The target was the RQC P-site tRNA stabilizing factor from a Clostridiales bacterium.

Target sequence: MRIDKFLKVSRIIKRRTIANEAADNGRISVNGKVVKPSYDIKINDIVEIKFGDQTSKFKITAIPTKQSVRTDEVAEMID

Starting antibody Fv, numbered sequentially along VH and VL separately: VH: QVQLVQSGAELKKPGSSVKVSCKASGYDFTGLFMNWVKQAPGQGLEWIGRINTYSGKTHYNQDFKDKATLTVDKSTNTAYMELSSLRSEDTAVYYCARSDIFIIDDWGQGTLVTVSS VL: DIQMTQSPSTLSASVGDRVTITCKASENTYSPLSWYQQKPGKAPKLLIYGNSYLETGVPSRFSGSGSGTDFTLTISSLQPDDFATYYCGQRTSSSYTFGQGTKVEVK

Computed backbone of the complex, before any changes:
């Protein structure tokens, strides 16, 4: 599953165009590396989303099987 | 259809507290944020804070961290904001508003809190 | 602290006018900017998200543009339903910030 689709389906970034733009603009890192919107997610990936000096960080715990899921079904927010 | 239904208007005396409710329906409540926004009479929008509806973790505007307390009840899909030590400048309409990590997209109808001697 | 400054604070216009409202951030947040419309006694309504995308049901006479620190809401031909107060807003660090608002009123 693409990272931009994962962000939409998990509702972390509900609008896929916004998730895609965030990745295209280098705001999304996986395991410390900036990724493209087409990055294929893996269970246990550590994802960071940047906005200015702040980041939102989470671990992928499952791959969604539906078009919309609760964030807690597929991710663990790390704060 | 997404609905955020807030509790009714409150008339309060200075020094008291108030707890405003915001009941969500038409979507899966858990995993999105609930924001609270103040609008004093004739004034603009002022963000109070937000709560993660899954973890209960809160972030506050520094101007409100000693004034507002945000909570959720996942079993009833309801968010709450409590305002303490009410003063006349707390008179305002208070909105709940749903968001993901970036975008506030749906708003409650507002709750008028009036603080008067 | 990041500030959002709207210009003008009040704008008098006639039906059919092209209306331009600006929003300036004190620094680039890299966050998508939203525009909200509010009528008296009503909750704000999302018009534009992600700087330039129209929310579902919003008339095409509304448009958004800009990036970085400078953003614009344009109404290409003002209609009677468009007399309202407009706010920009975005996530700023761990907070959320609104502009002070722009009231569009009848000339």

All structures and outcomes here were computed from models of the complex, and none was measured.

## Step 1: VH 32

VH L32->Y, in CDR-H1, greatly reduced predicted binding and was not kept. Like leucine, the tyrosine lay against target R11 and K14. Around it, however, VH D28, T30 and G31 lost their backbone hydrogen bonds to target R11 and T71, while VH D28 gained a salt bridge to target R11 and VH Y54 a hydrogen bond to target D72. The larger ring may have displaced the loop.

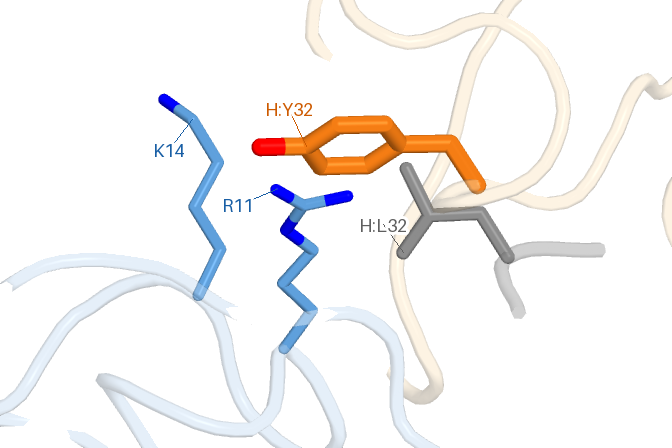
VH L32->Y beside target R11 and K14, with the old side chain gray, the new one orange and target residues blue. Throughout, dashed lines are the polar contacts of just the one model drawn; some don't hold up in repeat predictions, and the text doesn't count them.

## Step 2: VH 57

VH K57->N, in CDR-H2, was predicted to be neutral, so the starting sequence remained the working design. The lysine had formed a salt bridge with target D79, whereas the shorter, uncharged asparagine made no lasting contact. That ion pair apparently contributed little.

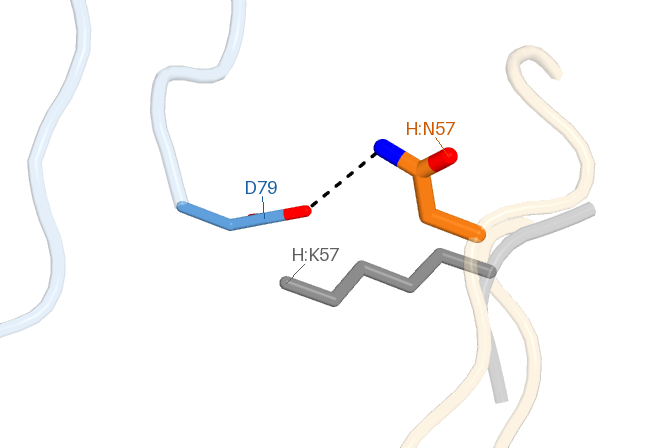
VH K57->N with target D79.

## Step 3: VH 31

With VH G31->D, in CDR-H1, the modelled interaction got stronger, and the mutation entered the working design. Glycine had offered a backbone hydrogen bond to target T71. Aspartate instead rested against target R11 and formed a salt bridge with it. VH D28 also paired with that arginine, and VH T30 hydrogen-bonded to target D72, although both gave up their backbone bonds to R11. Added negative charge probably suited this basic target loop.

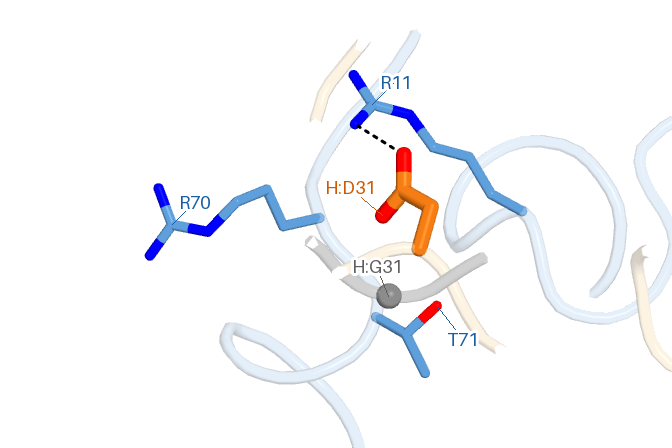
VH G31->D among target R11, R70 and T71.

## Step 4: VH 101

VH I101->K, in CDR-H3, was predicted to be severely damaging and was dropped. The isoleucine had sat among target I12, I13, I49, F51 and S56, with a main-chain hydrogen bond to I12. With lysine, the antibody could no longer be placed reliably on the target. The likely cause was the cost of burying a charge in a largely hydrophobic patch.

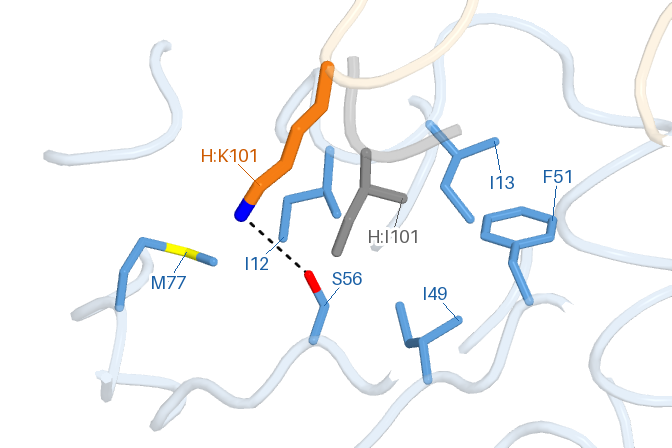
VH I101->K with target I12, I13, I49, F51, S56 and M77.

## Step 5: VH 32 and 101

Combining VH L32->G in CDR-H1 with VH I101->V in CDR-H3 made the modelled interaction much weaker, and neither was retained. Glycine lost the leucine's packing against target I12 and T71. Valine kept the main-chain bond and still touched target I12, I49 and F51, but no longer reached I13 or S56. Both mutations removed nonpolar surface, so either or both could have been responsible.

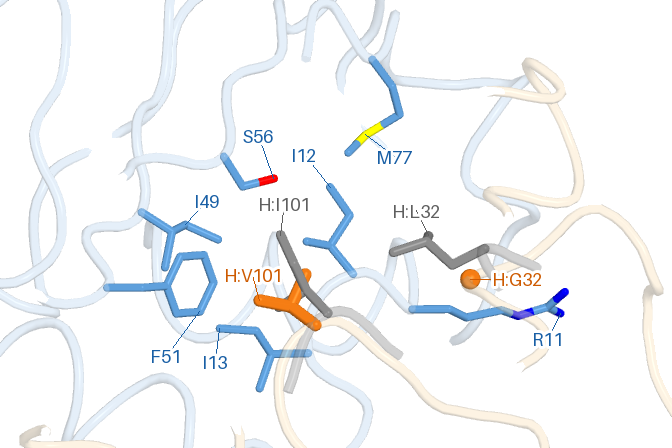
VH L32->G and I101->V with target R11, I12, I13, I49, F51, S56 and M77.

## Step 6: VH 103

VH I103->F, in CDR-H3, was predicted to be highly deleterious and was discarded. Isoleucine had only grazed target R15 and I18, and phenylalanine packed against I18. Meanwhile, VH D100 lost its packing on target I13, and VH F102 its packing on target I49. The ring seemed to gain its own contact at the expense of its neighbours.

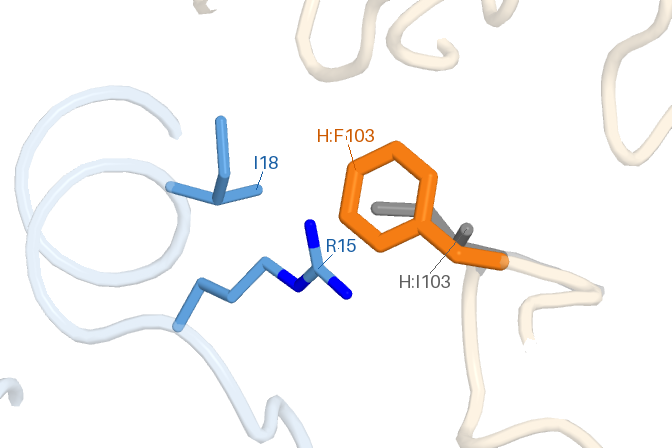
VH I103->F next to target R15 and I18.

## Step 7: VL 31

Predicted binding was essentially unchanged by VL S31->G, in CDR-L1, and the working design kept serine. That residue had just brushed target R27 and F51, and glycine stayed in marginal contact with R27. The small side chain appeared to have little interface role to lose.

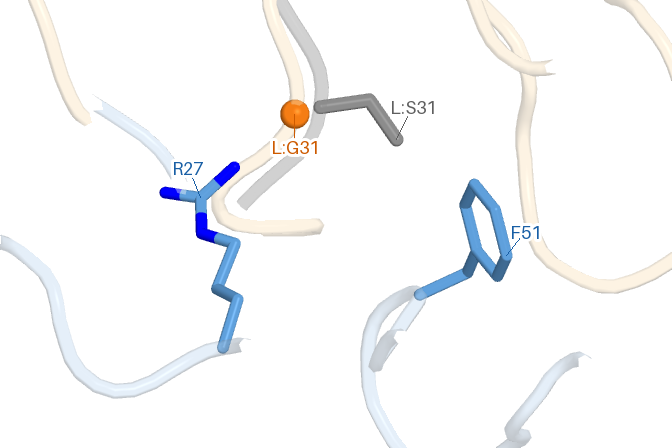
VL S31->G near target R27 and F51.

## Step 8: VH 100

VH D100->T, in CDR-H3, was predicted to be very harmful and was not adopted. Aspartate had packed against target I13 and K14 and hydrogen-bonded to the K14 backbone. The threonine variant yielded no dependable binding arrangement. A carboxylate can accept a hydrogen bond from a backbone NH while complementing nearby positive charge, and the neutral, branched threonine probably could not fill both roles.

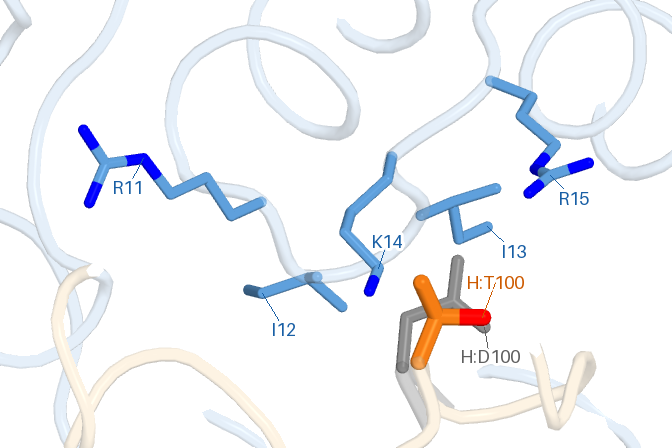
VH D100->T overlaid on the working design's pose, with target R11, I12, I13, K14 and R15.

## Step 9: VH 99

The modelled interaction got weaker with VH S99->R, in CDR-H3, so serine stayed. Neither residue made a persistent target contact. Nearby, VH I101 lost touch with target F51 and VH F102 with target I18, though VL Y30 gained packing on target F51 and G52. An indirect shift of CDR-H3, or extra positive charge near a basic target surface, may have been the cause.

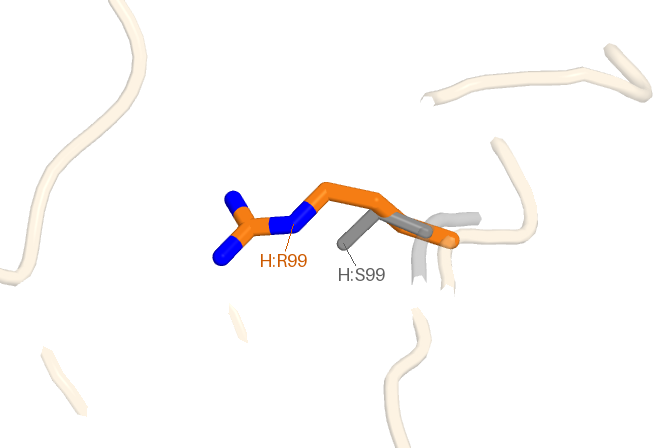
VH S99->R, with no target residue near enough to be drawn.

## Step 10: VL 50

VL G50->F, in CDR-L2, sharply reduced predicted binding and was set aside. Glycine had lain just within reach of target I18, and with phenylalanine the complex had no trustworthy predicted arrangement. There was probably no room for a ring so close to the target helix.

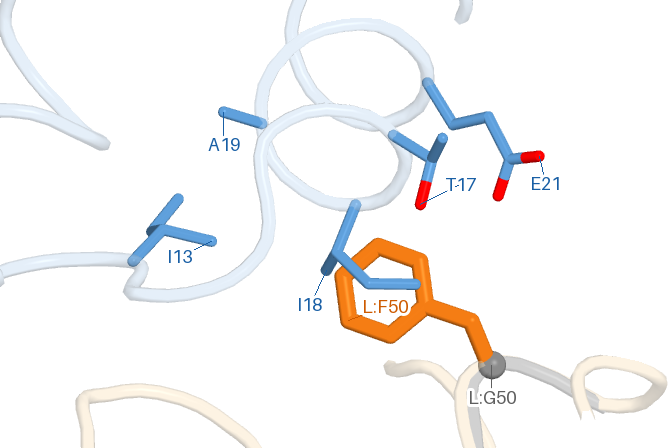
VL G50->F overlaid on the working design's pose, with target I13, T17, I18, A19 and E21.

## Step 11: VH 57 and VL 49

Together, VH K57->Y in CDR-H2 and VL Y49->R in the framework were predicted to be strongly deleterious, and both were dropped. The lysine had touched target D79, and the tyrosine had packed on target R15 and I18. The double mutant could not be positioned with confidence. Repulsion between the new arginine and target R15 was plausible, particularly as VH K57 had been dispensable in step 2, but neither mutation was tried alone.

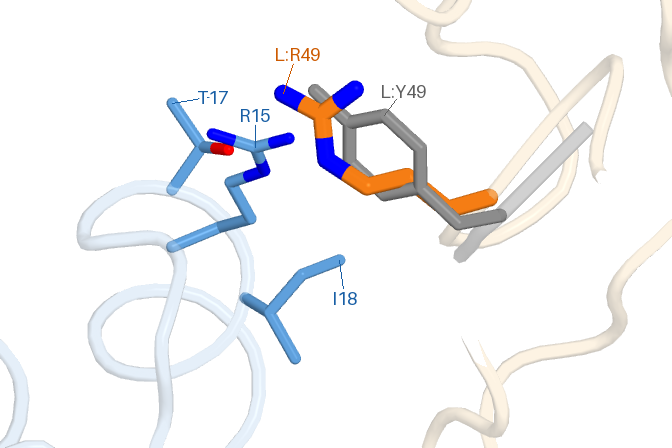
VL Y49->R with target R15, T17 and I18.

## Step 12: VH 98

VH R98->G, at the base of CDR-H3, was predicted to be beneficial and joined the working design. The arginine had held a positive charge close to target K14, whereas glycine made no stable contact. VH D31 now formed a salt bridge with that lysine, and VH Y54 packed on target R70 and T71, although VH D28 lost its salt bridge to target R11. Removing the repulsion probably let K14 pair more readily with the antibody's acidic residues.

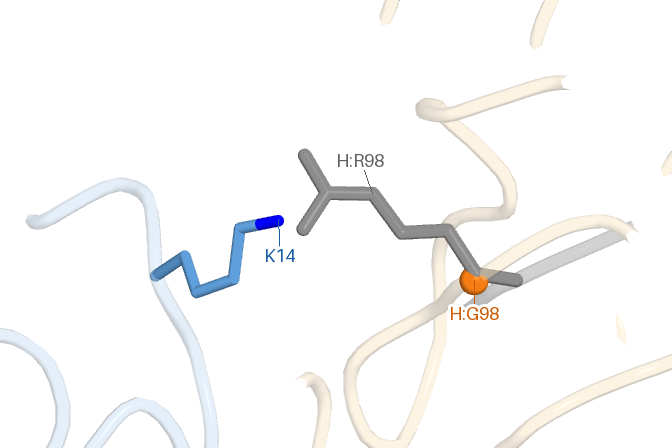
VH R98->G beside target K14.

## Step 13: VL 30

VL Y30->G, in CDR-L1, was predicted to be tolerated, but with no clear gain it was not carried forward. The ring's packing on target R27 and G52 disappeared, and the glycine backbone hydrogen-bonded to R27. Either the packing was worth little or the new bond made up for it.

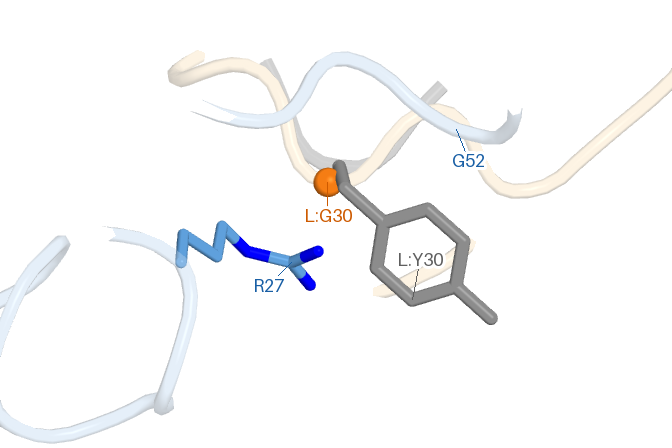
VL Y30->G with target R27 and G52.

## Step 14: VH 102 and VL 30

Pairing VH F102->W in CDR-H3 with VL Y30->F in CDR-L1 left predicted binding about the same, and the working design stood. Tryptophan kept the contacts with target I13, I49 and F51 and extended to I18 and A22. The VL phenylalanine preserved the packing on target R27 and G52 and added a backbone hydrogen bond to R27. Touching more of the target thus brought the pair no net benefit.

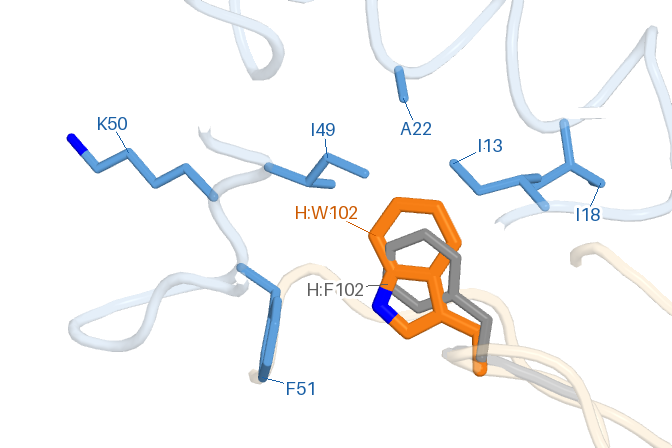
VH F102->W among target I13, I18, A22, I49, K50 and F51.

## Step 15: VL 49

The framework mutation VL Y49->D was predicted to be harmful and was not kept. Aspartate stayed against target R15 and formed a salt bridge with it, but lost the tyrosine's contact with target I18. Nonpolar cover for that isoleucine seemed to matter more than another ion pair, perhaps because VH D105 and VL E55 were already partners for the arginine.

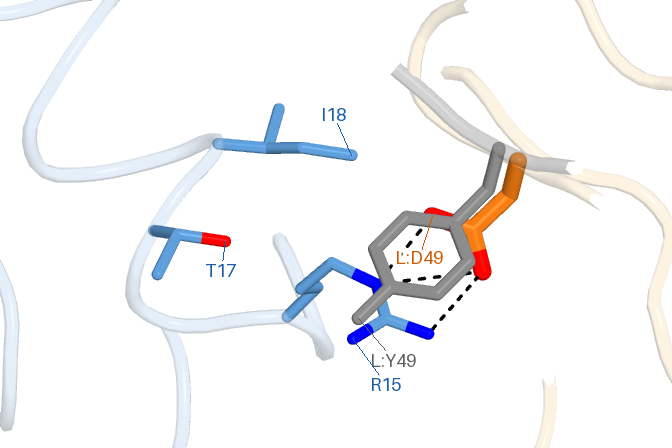
VL Y49->D facing target R15, T17 and I18.

## Step 16: VH 102 and VL 92

VH F102->L in CDR-H3, together with VL T92->V in CDR-L3, improved predicted binding, and both passed into the working design. Leucine still packed on target I13 and F51 but no longer on I49. VL 92 had no consistent target contact as either threonine or valine. Elsewhere, VH I101 reached target S56, VL Y53 reached target T17, and VL P32 replaced VL R91 against target F51. The surfaces may have settled together more closely, but the gain could not be assigned to either mutation.

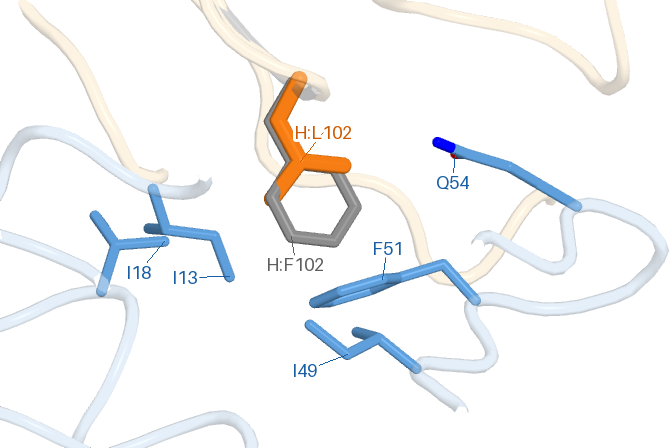
VH F102->L with target I13, I18, I49, F51 and Q54.

## Step 17: VH 54

VH Y54->H, in CDR-H2, was predicted to be harmless, though no better, and tyrosine remained. Both rings packed on target R70, T71 and D72. Histidine exchanged a hydrogen bond to the T71 backbone for one to R70, suggesting that either polar aromatic residue could serve here.

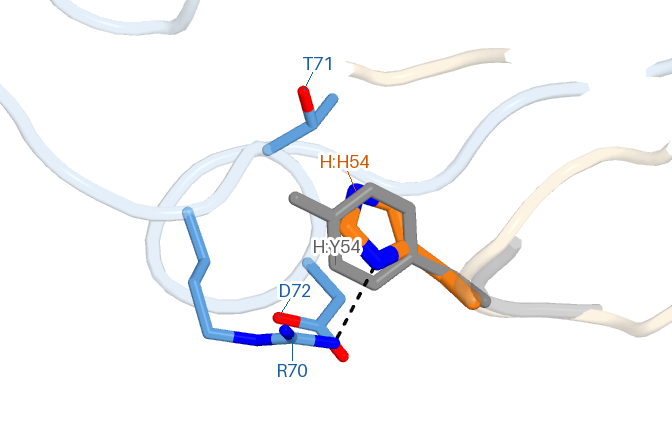
VH Y54->H against target R70, T71 and D72.

## Step 18: VL 49

With the framework mutation VL Y49->L, the modelled interaction was about as strong as before, and the working design kept tyrosine. Leucine reproduced the packing on target R15 and I18, although VH D105 no longer packed on R15. Taken with the aspartate result, this suggested that the position needed nonpolar bulk but not necessarily a ring.

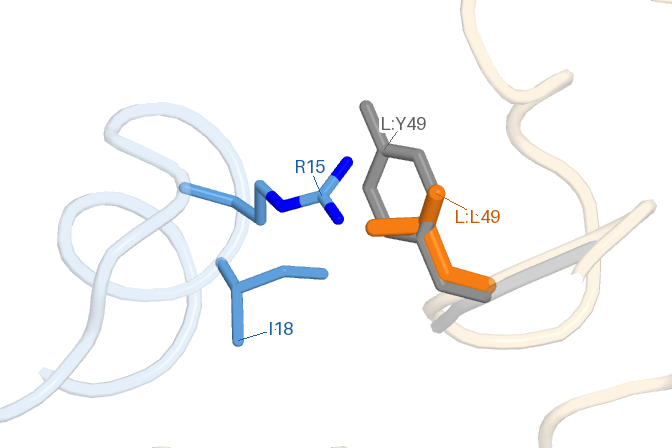
VL Y49->L with target R15 and I18.

## Final design and target preferences

The best design overall came from step 16 and carried VH G31->D, R98->G and F102->L, plus VL T92->V. Its interface was modelled with confidence, and predicted binding was greatly improved over the start.

Final sequence: VH: QVQLVQSGAELKKPGSSVKVSCKASGYDFTDLFMNWVKQAPGQGLEWIGRINTYSGKTHYNQDFKDKATLTVDKSTNTAYMELSSLRSEDTAVYYCAGSDILIIDDWGQGTLVTVSS VL: DIQMTQSPSTLSASVGDRVTITCKASENTYSPLSWYQQKPGKAPKLLIYGNSYLETGVPSRFSGSGSGTDFTLTISSLQPDDFATYYCGQRVSSSYTFGQGTKVEVK

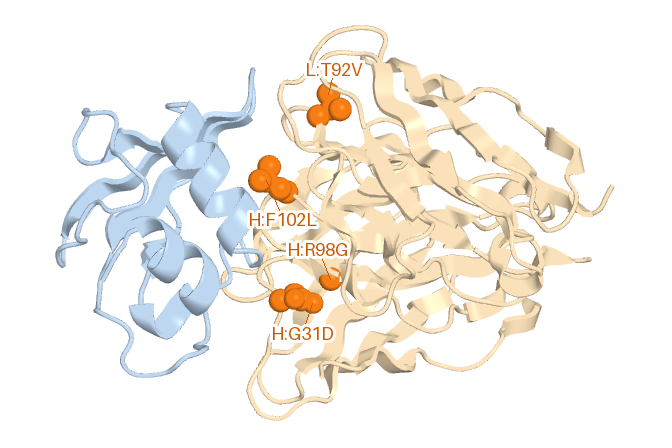
The whole final complex, with the target pale blue, the antibody pale orange and side chains that differ from the start shown as orange spheres.

The predictions favored acidic residues around the target's basic loop of R11, K14 and R15. In the final model, VH D31 paired with target R11 and K14, VH D100 bonded to the K14 backbone, and VH D105, VH D106 and VL E55 supplied further salt bridges to K14 or R15.

Against target I12, I13, I49 and F51, they favored hydrophobic side chains: isoleucine at VH 101, with its main-chain bond to I12, and leucine at VH 102, where aromatic residues also fitted. Leucine was the best residue tried at VH 32, and VL 49 needed a group such as tyrosine or leucine to cover target I18. VL 30, VL 31, VH 54 and VH 57 were more forgiving.

The models disfavored positive charge at VH 98, 99 and 101, aromatic bulk at VH 32, VH 103 and VL 50, replacing VH D100 with threonine, and trading the packing on target I18 for a salt bridge.